Interviewer: The target is a DUF2442 domain-containing protein: MRAKEIINNQKEPLIFYKYQPRVLSLECSKQEITACLDDGRKLSIPTTWFTRLRKATLKQLKNYRILPDAYHIHWPELDEDISLRVFTDGLESGCC

The starting binder is an antibody Fv: VH: EVKLLESGPGLVQPSQTLSLTCTVSGFSLDYYSVSWVRQPPGKGLEWIAAILSNGKENYNSALKSRLSINRDTSKSQVFLKMNSLQTEDTAIYFCTRKEDSSPFYYWGPGTMVTVSS VL: DIQMTQSPPSLSASLGDKVTITCQASQDIFIELAWYQQKPGKAPRQLIRYASILFLGTPSRFSGSGSGRDFSFSISNVASEDIASYYCLQYDDGYTFGAGTKLEIK

Folding the sequences together gives this model.
């Protein structure tokens, strides 16, 4: 059963039937990075959104790790971290 | 929940060595870089040093000769040392962590260090 | 090292005004520029990344623009809660804060 997380006016989510998608893997190109989620979605962002990703070689982009929370992606050679929120909400994730 | 908390001596004398600790929770130092930023009273912000997730150390070039940064990942602690303190080193010292390519997104509350005889 | 020249050092504004703060980098930093707000006695709070992208909880009356060496930050419809110091930060090569701008309401 999939439960939709309900975010109210608190920073803590409400708990009824909670589901948080997890990042399983990335598909990387020089132009975009695609997060593959455990709910079957594939979400893409352009590498040009993040200067360190834009400047990186394809080898460096593919050298990522998904952190234990399955929510953050880390590129050790780039010292760069990106959350799943960027993929779901875009760069304007603070607006709305 | 990501939290950072600085601790230090408060008052130190000139020429002594400052030792600061940043205790973190809600994340692992194996995955995130931590920086120190300071602010003299009534003045602006200055980045001092960082320790990267791979243990690499980066320092502000103007202060590098007096600084060392290290960590104990098993204790979730980052340590900053500054030698040969001067009165100009009086400042609030913050530790901070990046998020989504934002270099200083999570901040501790800061700890005041006064260098005075 | 990259130098950041922020102006003005202080501003006095009336409620509802639009204010603009500028930062100039000593070399091309593309869009690797952030804006911070700091209220007295508090840690800085990031408002903007990549010159123009607002963070979560940043009111839409804040805006940023620029690329290369010249950057601007604006507050439309200044409110009393905007009394703070504002700093730019370059993060292209190392980290350099601007000297800050203190905003006061008259």
């Amino acid at each position: 059963m999939r439960a939709k997380e309900i975010i109210n006016n608190q920073k803590e989510p409400l708990i009824f039937y909670k589901y948080q998608p997890r990042v399983l893997s990335l598909e990387c190109s020089k132009q975009e990075i695609t997060a593959c989620l455990d709910d079957g979605r594939k979400l893409s962002i352009p590498t040009t959104w993040f200067t360190r990703l834009r400047k990186a070689t394809l080898k460096q982009l593919k050298n990522y790790r998904i952190l234990p929370d399955a929510y953050h992606i880390h590129w050790p050679e780039l010292d760069e971290d990106i959350s799943l929120r960027v993929f779901t909400d875009g760069l304007e994730s603070g607006c709305c | 929940e990501v939290k950072l908390l600085e601790s230090g001596p408060g008052l130190v004398q000139p020429s002594q060595t400052l030792s600061l600790t940043c205790t973190v929770s809600g994340f692992s130092l194996d995955y995130y870089s931590v920086s120190w930023v300071r602010q003299p009273p009534g003045k602006g912000l200055e980045w001092i040093a960082a320790i990267l997730s791979n243990g690499k150390e980066n320092y502000n070039s103007a202060l590098k000769s007096r600084l060392s940064i290290n960590r104990d990942t098993s204790k979730s602690q980052v340590f900053l040392k500054m030698n040969s303190l001067q009165t100009e080193d009086t400042a609030i010292y913050f530790c901070t962590r990046k998020e989504d390519s934002s270099p200083f997104y999570y901040w501790g509350p800061g700890t005041m260090v006064t260098v005075s005889s | 090292d990259i130098q950041m020249t922020q102006s003005p050092p202080s501003l006095s504004a009336s409620l509802g005004d639009k204010v603009t703060i500028t930062c100039q980098a000593s070399q091309d930093i593309f869009i690797e520029l952030a804006w911070y707000q700091q209220k007295p006695g508090k840690a800085p709070r990031q408002l903007i990344r990549y010159a123009s992208i607002l963070f979560l909880g940043t009111p839409s009356r804040f805006s940023g623009s620029g690329s290369g060496r010249d950057f601007s930050f604006s507050i439309s419809n200044v409110a009393s809660e905007d009394i703070a110091s504002y700093y730019c930060l370059q993060y292209d090569d190392g980290y350099t804060f601007g000297a800050g701008t203190k905003l006061e309401i008259k």

How does it sit?

Designer: Every structure and binding change here is a computational prediction, unconfirmed by measurement. Numbering runs sequentially along each chain, with HC and LC marking the binder's heavy and light chains. The HC loops cover the target's strands around His74 and Asp79 to Ser83. The LC meets target Phe50, Thr51, Arg54, Lys55 and Leu91.

Interviewer: What does LC F55Y do?

Designer: LC Phe55, in CDR-L2, has no lasting target contact, and the change is predicted to be neutral. Tyrosine only grazes target Gly94, probably too lightly to matter. The starting design remains the parent, on which the next trial builds.

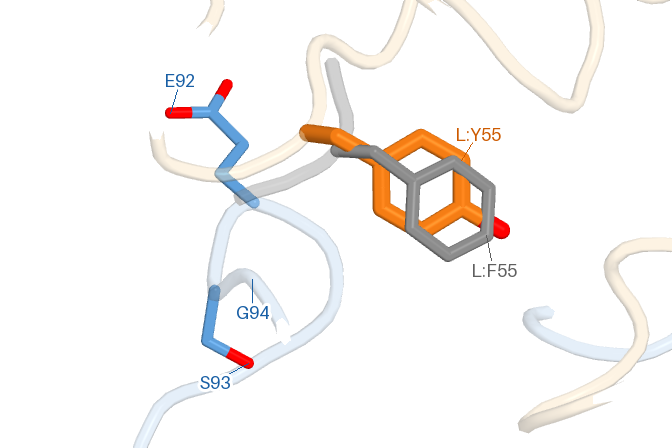
LC F55Y near target Glu92, Ser93 and Gly94, with the old side chain gray, the new one orange and target residues blue. Each close-up shows one of several predicted models, with close polar atoms joined by dashes; the text goes by what most predictions agree on, which may be fewer bonds.

Interviewer: And HC K98Q?

Designer: HC Lys98, in CDR-H3, hydrogen-bonds to the backbone of target Asp79 but lies near the similarly charged target Arg52. Predicted affinity decreases. The variant cannot be placed reliably, so I can only infer that lysine contributes more than the repulsion costs.

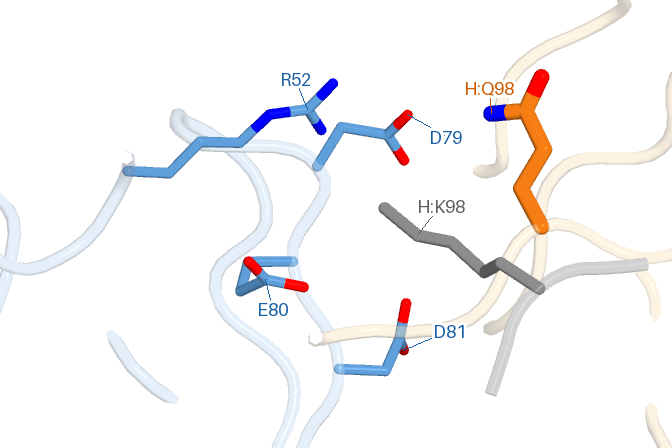
HC K98Q overlaid on the parent's pose, with target Arg52 and Asp79 to Asp81.

Interviewer: What about LC E32D?

Designer: LC Glu32, in CDR-L1, rests against target Thr51 and hydrogen-bonds to it. The change is predicted to be beneficial and enters the parent. Aspartate keeps both contacts, while LC Tyr50 gains packing with target Leu91 and HC Glu99 loses its bond to target His72. The shorter acid may hold the same partner with less flexibility to give up.

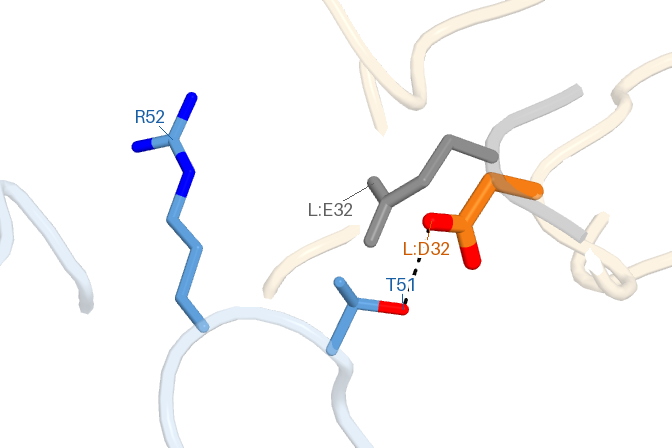
LC E32D beside target Thr51 and Arg52.

Interviewer: How does LC D32L fare?

Designer: It replaces the aspartate bonded to target Thr51, and predicted affinity decreases. No dependable pose emerges, but leucine offers neither charge nor a side-chain hydrogen bond, which may explain the loss.

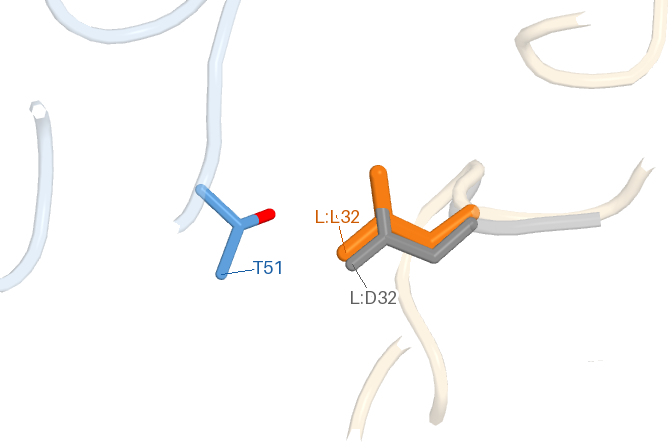
LC D32L beside target Thr51.

Interviewer: What happens with LC D92N?

Designer: LC Asp92, in CDR-L3, forms a salt bridge with target Lys55. Predicted affinity increases, making this the parent. Asparagine only brushes target Thr51 and Lys55, so the contacts don't explain the gain.

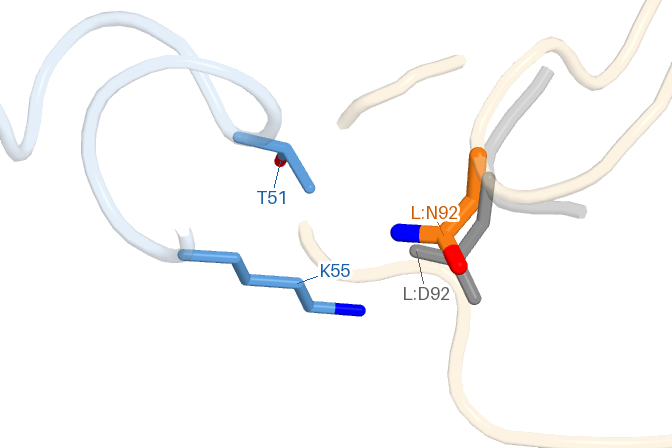
LC D92N with target Thr51 and Lys55.

Interviewer: And LC D32K?

Designer: In this parent, LC Asp32 still hydrogen-bonds to target Thr51. Lysine is predicted to be strongly deleterious. Its placement is uncertain, but a positive charge is plausibly repelled by target Arg52 and Arg54.

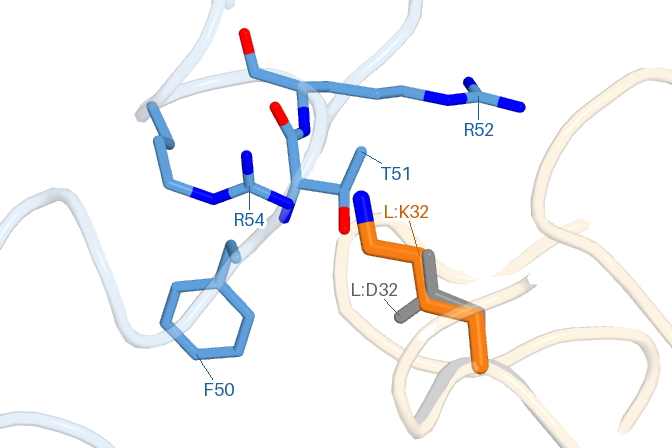
LC D32K overlaid on the parent's pose, with target Phe50, Thr51, Arg52 and Arg54.

Interviewer: What does LC D32N give?

Designer: The acid bonded to target Thr51 becomes an amide of similar size, and predicted affinity decreases sharply. Asparagine keeps the hydrogen bond, suggesting that negative charge is what matters. That also fits the leucine and lysine results, and aspartate stays.

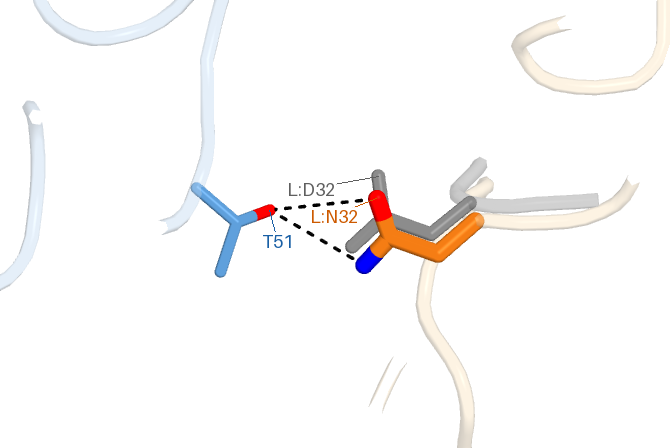
LC D32N beside target Thr51.

Interviewer: How about HC S101G?

Designer: HC Ser101, in CDR-H3, lies against target Phe50, hydrogen-bonds to target Glu80 and pairs backbones with target Asp81. Predicted affinity increases, and glycine is carried forward. It touches those residues only lightly. HC Glu99 and Asp100 no longer crowd the negative target Asp81, although HC Asp100 loses a backbone bond to it. LC Phe30 packs against target Arg54, and LC Asp32 gains a salt bridge with that arginine. Glycine may let the loop relax into a better charge arrangement.

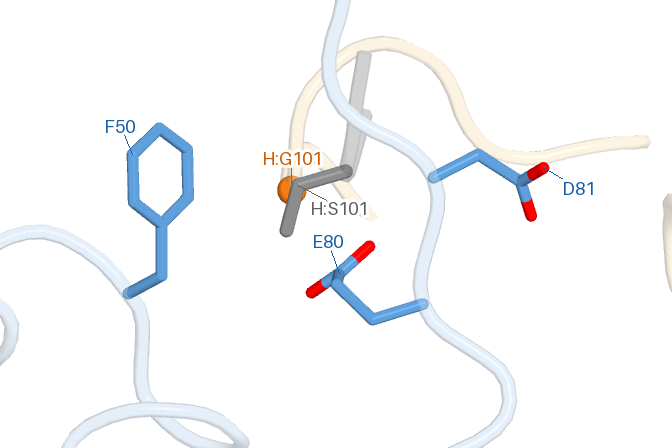
HC S101G with target Phe50, Glu80 and Asp81.

Interviewer: What comes of HC L52H?

Designer: HC Leu52, in CDR-H2, leans on target Asp79. Predicted affinity is essentially unchanged, so the parent stands. Histidine makes the same contact, apparently adding little, while HC Lys98 loses a salt bridge to that aspartate.

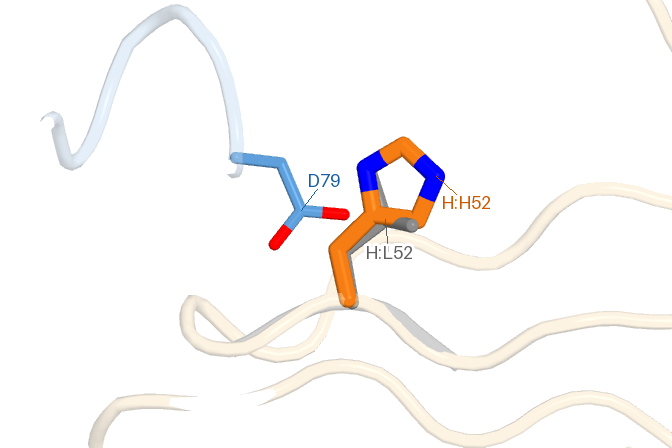
HC L52H beside target Asp79.

Interviewer: And HC D100L?

Designer: HC Asp100, in CDR-H3, hydrogen-bonds to the backbone and side chain of target Ser83 and touches target Val86. The change is predicted to be neutral and is not kept. Leucine packs against target Ser83 and bonds through its backbone to target Asp81. The binder shifts, gaining contacts with target Arg65 and Pro76 but losing the bond from HC Ser53 to target His74, so gains and losses may cancel.

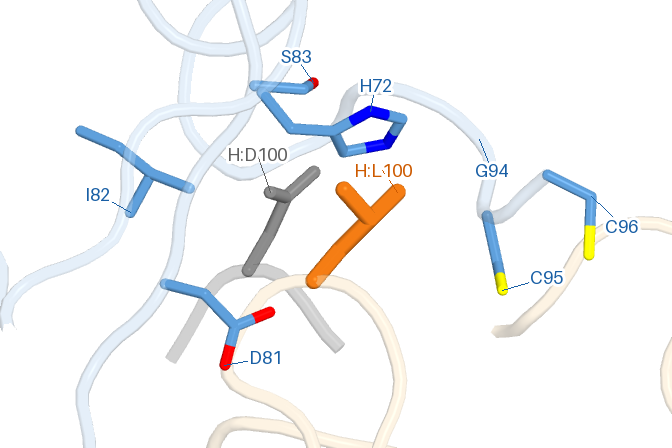
HC D100L with target His72, Asp81 to Ser83 and Gly94 to Cys96.

Interviewer: What about LC Y50H?

Designer: LC Tyr50, in CDR-L2, hydrogen-bonds to the target backbone at Trp49 and Thr51 and rests on that tryptophan. Predicted affinity holds level, and tyrosine stays. Histidine settles against target Leu91 instead, which may compensate.

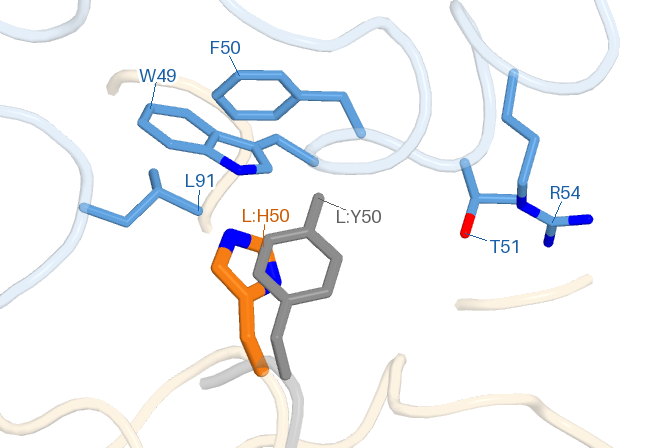
LC Y50H with target Trp49 to Thr51, Arg54 and Leu91.

Interviewer: How does LC I31T turn out?

Designer: LC Ile31, in CDR-L1, makes no persistent target contact. Threonine is predicted to be neutral and is not adopted. It makes none either, while LC Tyr50 swaps its bond to target Thr51 for packing with target Leu91, seemingly an even trade.

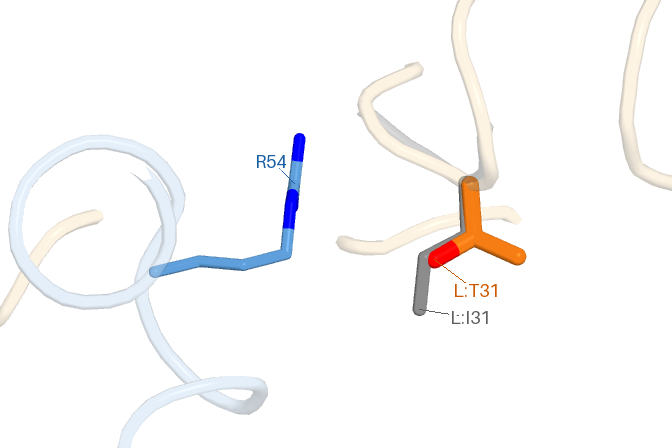
LC I31T near target Arg54.

Interviewer: And LC I53T?

Designer: LC Ile53, in CDR-L2, lies against target Leu91 and Glu92. Predicted affinity stays about the same, as does the parent's isoleucine. Threonine reaches both residues, perhaps because it branches similarly.

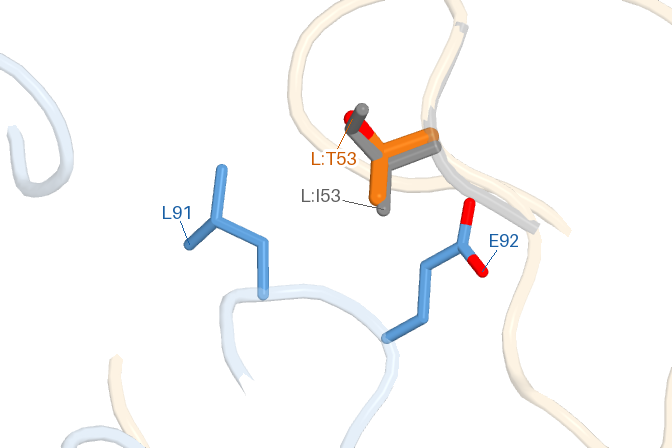
LC I53T beside target Leu91 and Glu92.

Interviewer: What does HC L52W do?

Designer: It replaces the leucine resting on target Asp79. The change is predicted to be beneficial and joins the parent. Tryptophan spans target Leu78 and Asp79, HC Asn54 bonds to the backbone of target Pro76, and HC Asp30 and Tyr31 engage target Arg65. HC Lys98 loses its salt bridge to target Asp79, as with histidine, so the broader ring's extra reach probably makes the difference.

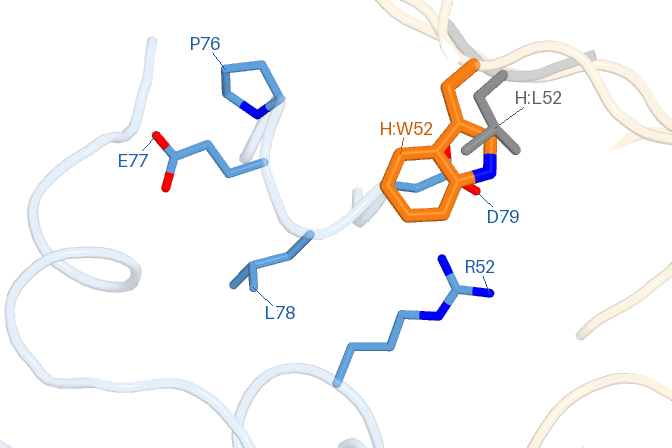
HC L52W with target Arg52 and Pro76 to Asp79.

Interviewer: What about LC I31R+F55Q?

Designer: LC Ile31 has no stable target partner, and LC Phe55 just skims target Gly94. Predicted affinity increases, and both changes are kept. Arginine likewise finds no steady partner, and glutamine skims the same glycine. LC Tyr50, however, gains a bond to the backbone of target Thr48 and packs against target Thr48 and Leu91. The benefit may be indirect, and neither change can be credited alone.

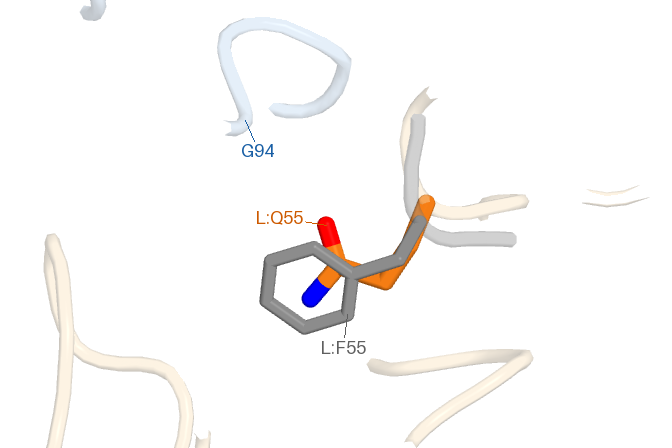
LC F55Q beside target Gly94.

Interviewer: And LC I53T on this parent?

Designer: LC Ile53 still contacts target Leu91 and Glu92. Again the change is predicted to be neutral, and isoleucine remains. Threonine preserves both contacts, and new packing between LC Leu56 and target Cys95 apparently adds little.

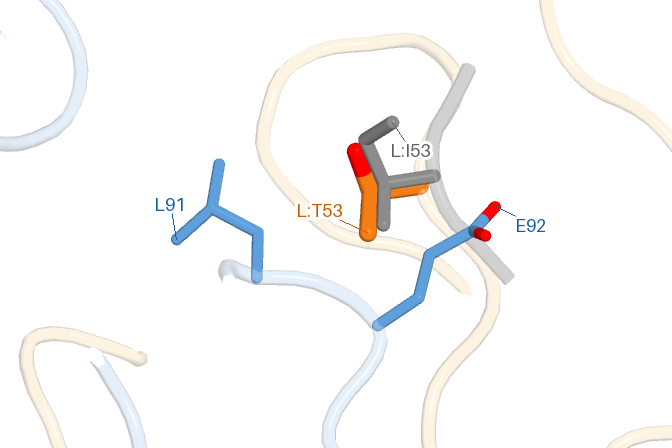
LC I53T with target Leu91 and Glu92.

Interviewer: Which design is best overall?

Designer: The one carrying HC L52W+S101G and LC I31R+E32D+F55Q+D92N. Its predicted affinity increases greatly over the start, and its interface is modelled with confidence. Its sequence is: VH: EVKLLESGPGLVQPSQTLSLTCTVSGFSLDYYSVSWVRQPPGKGLEWIAAIWSNGKENYNSALKSRLSINRDTSKSQVFLKMNSLQTEDTAIYFCTRKEDGSPFYYWGPGTMVTVSS VL: DIQMTQSPPSLSASLGDKVTITCQASQDIFRDLAWYQQKPGKAPRQLIRYASILQLGTPSRFSGSGSGRDFSFSISNVASEDIASYYCLQYNDGYTFGAGTKLEIK

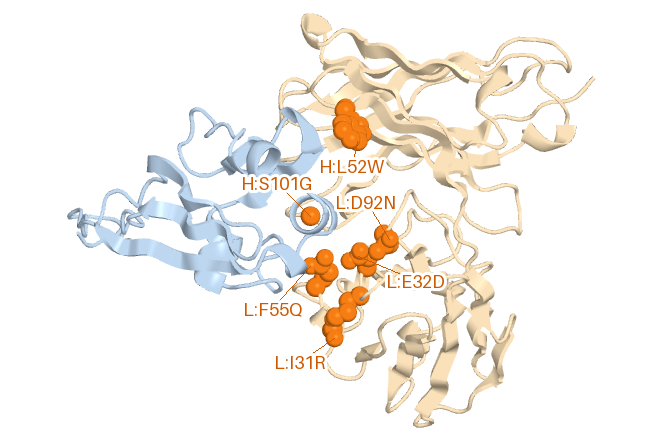
The whole final complex, with the target pale blue, the binder pale orange and side chains that differ from the start as orange spheres.

Interviewer: So what does this target want from a binder?

Designer: The predictions favor a short acid at LC 32, facing target Thr51 and Arg54, and lysine at HC 98, by target Asp79 and Glu80. They favor a broad aromatic at HC 52 over target Leu78 and Asp79, glycine at HC 101, and a neutral amide at LC 92, which ends up hydrogen-bonded to target Lys55. LC Arg31 and Gln55 are supported only as a pair.

HC 100, LC 50 and LC 53 also line the interface, but tolerate the alternatives tried. The predictions argue against glutamine at HC 98 and, above all, against removing or reversing the negative charge at LC 32, even when its hydrogen bond survives.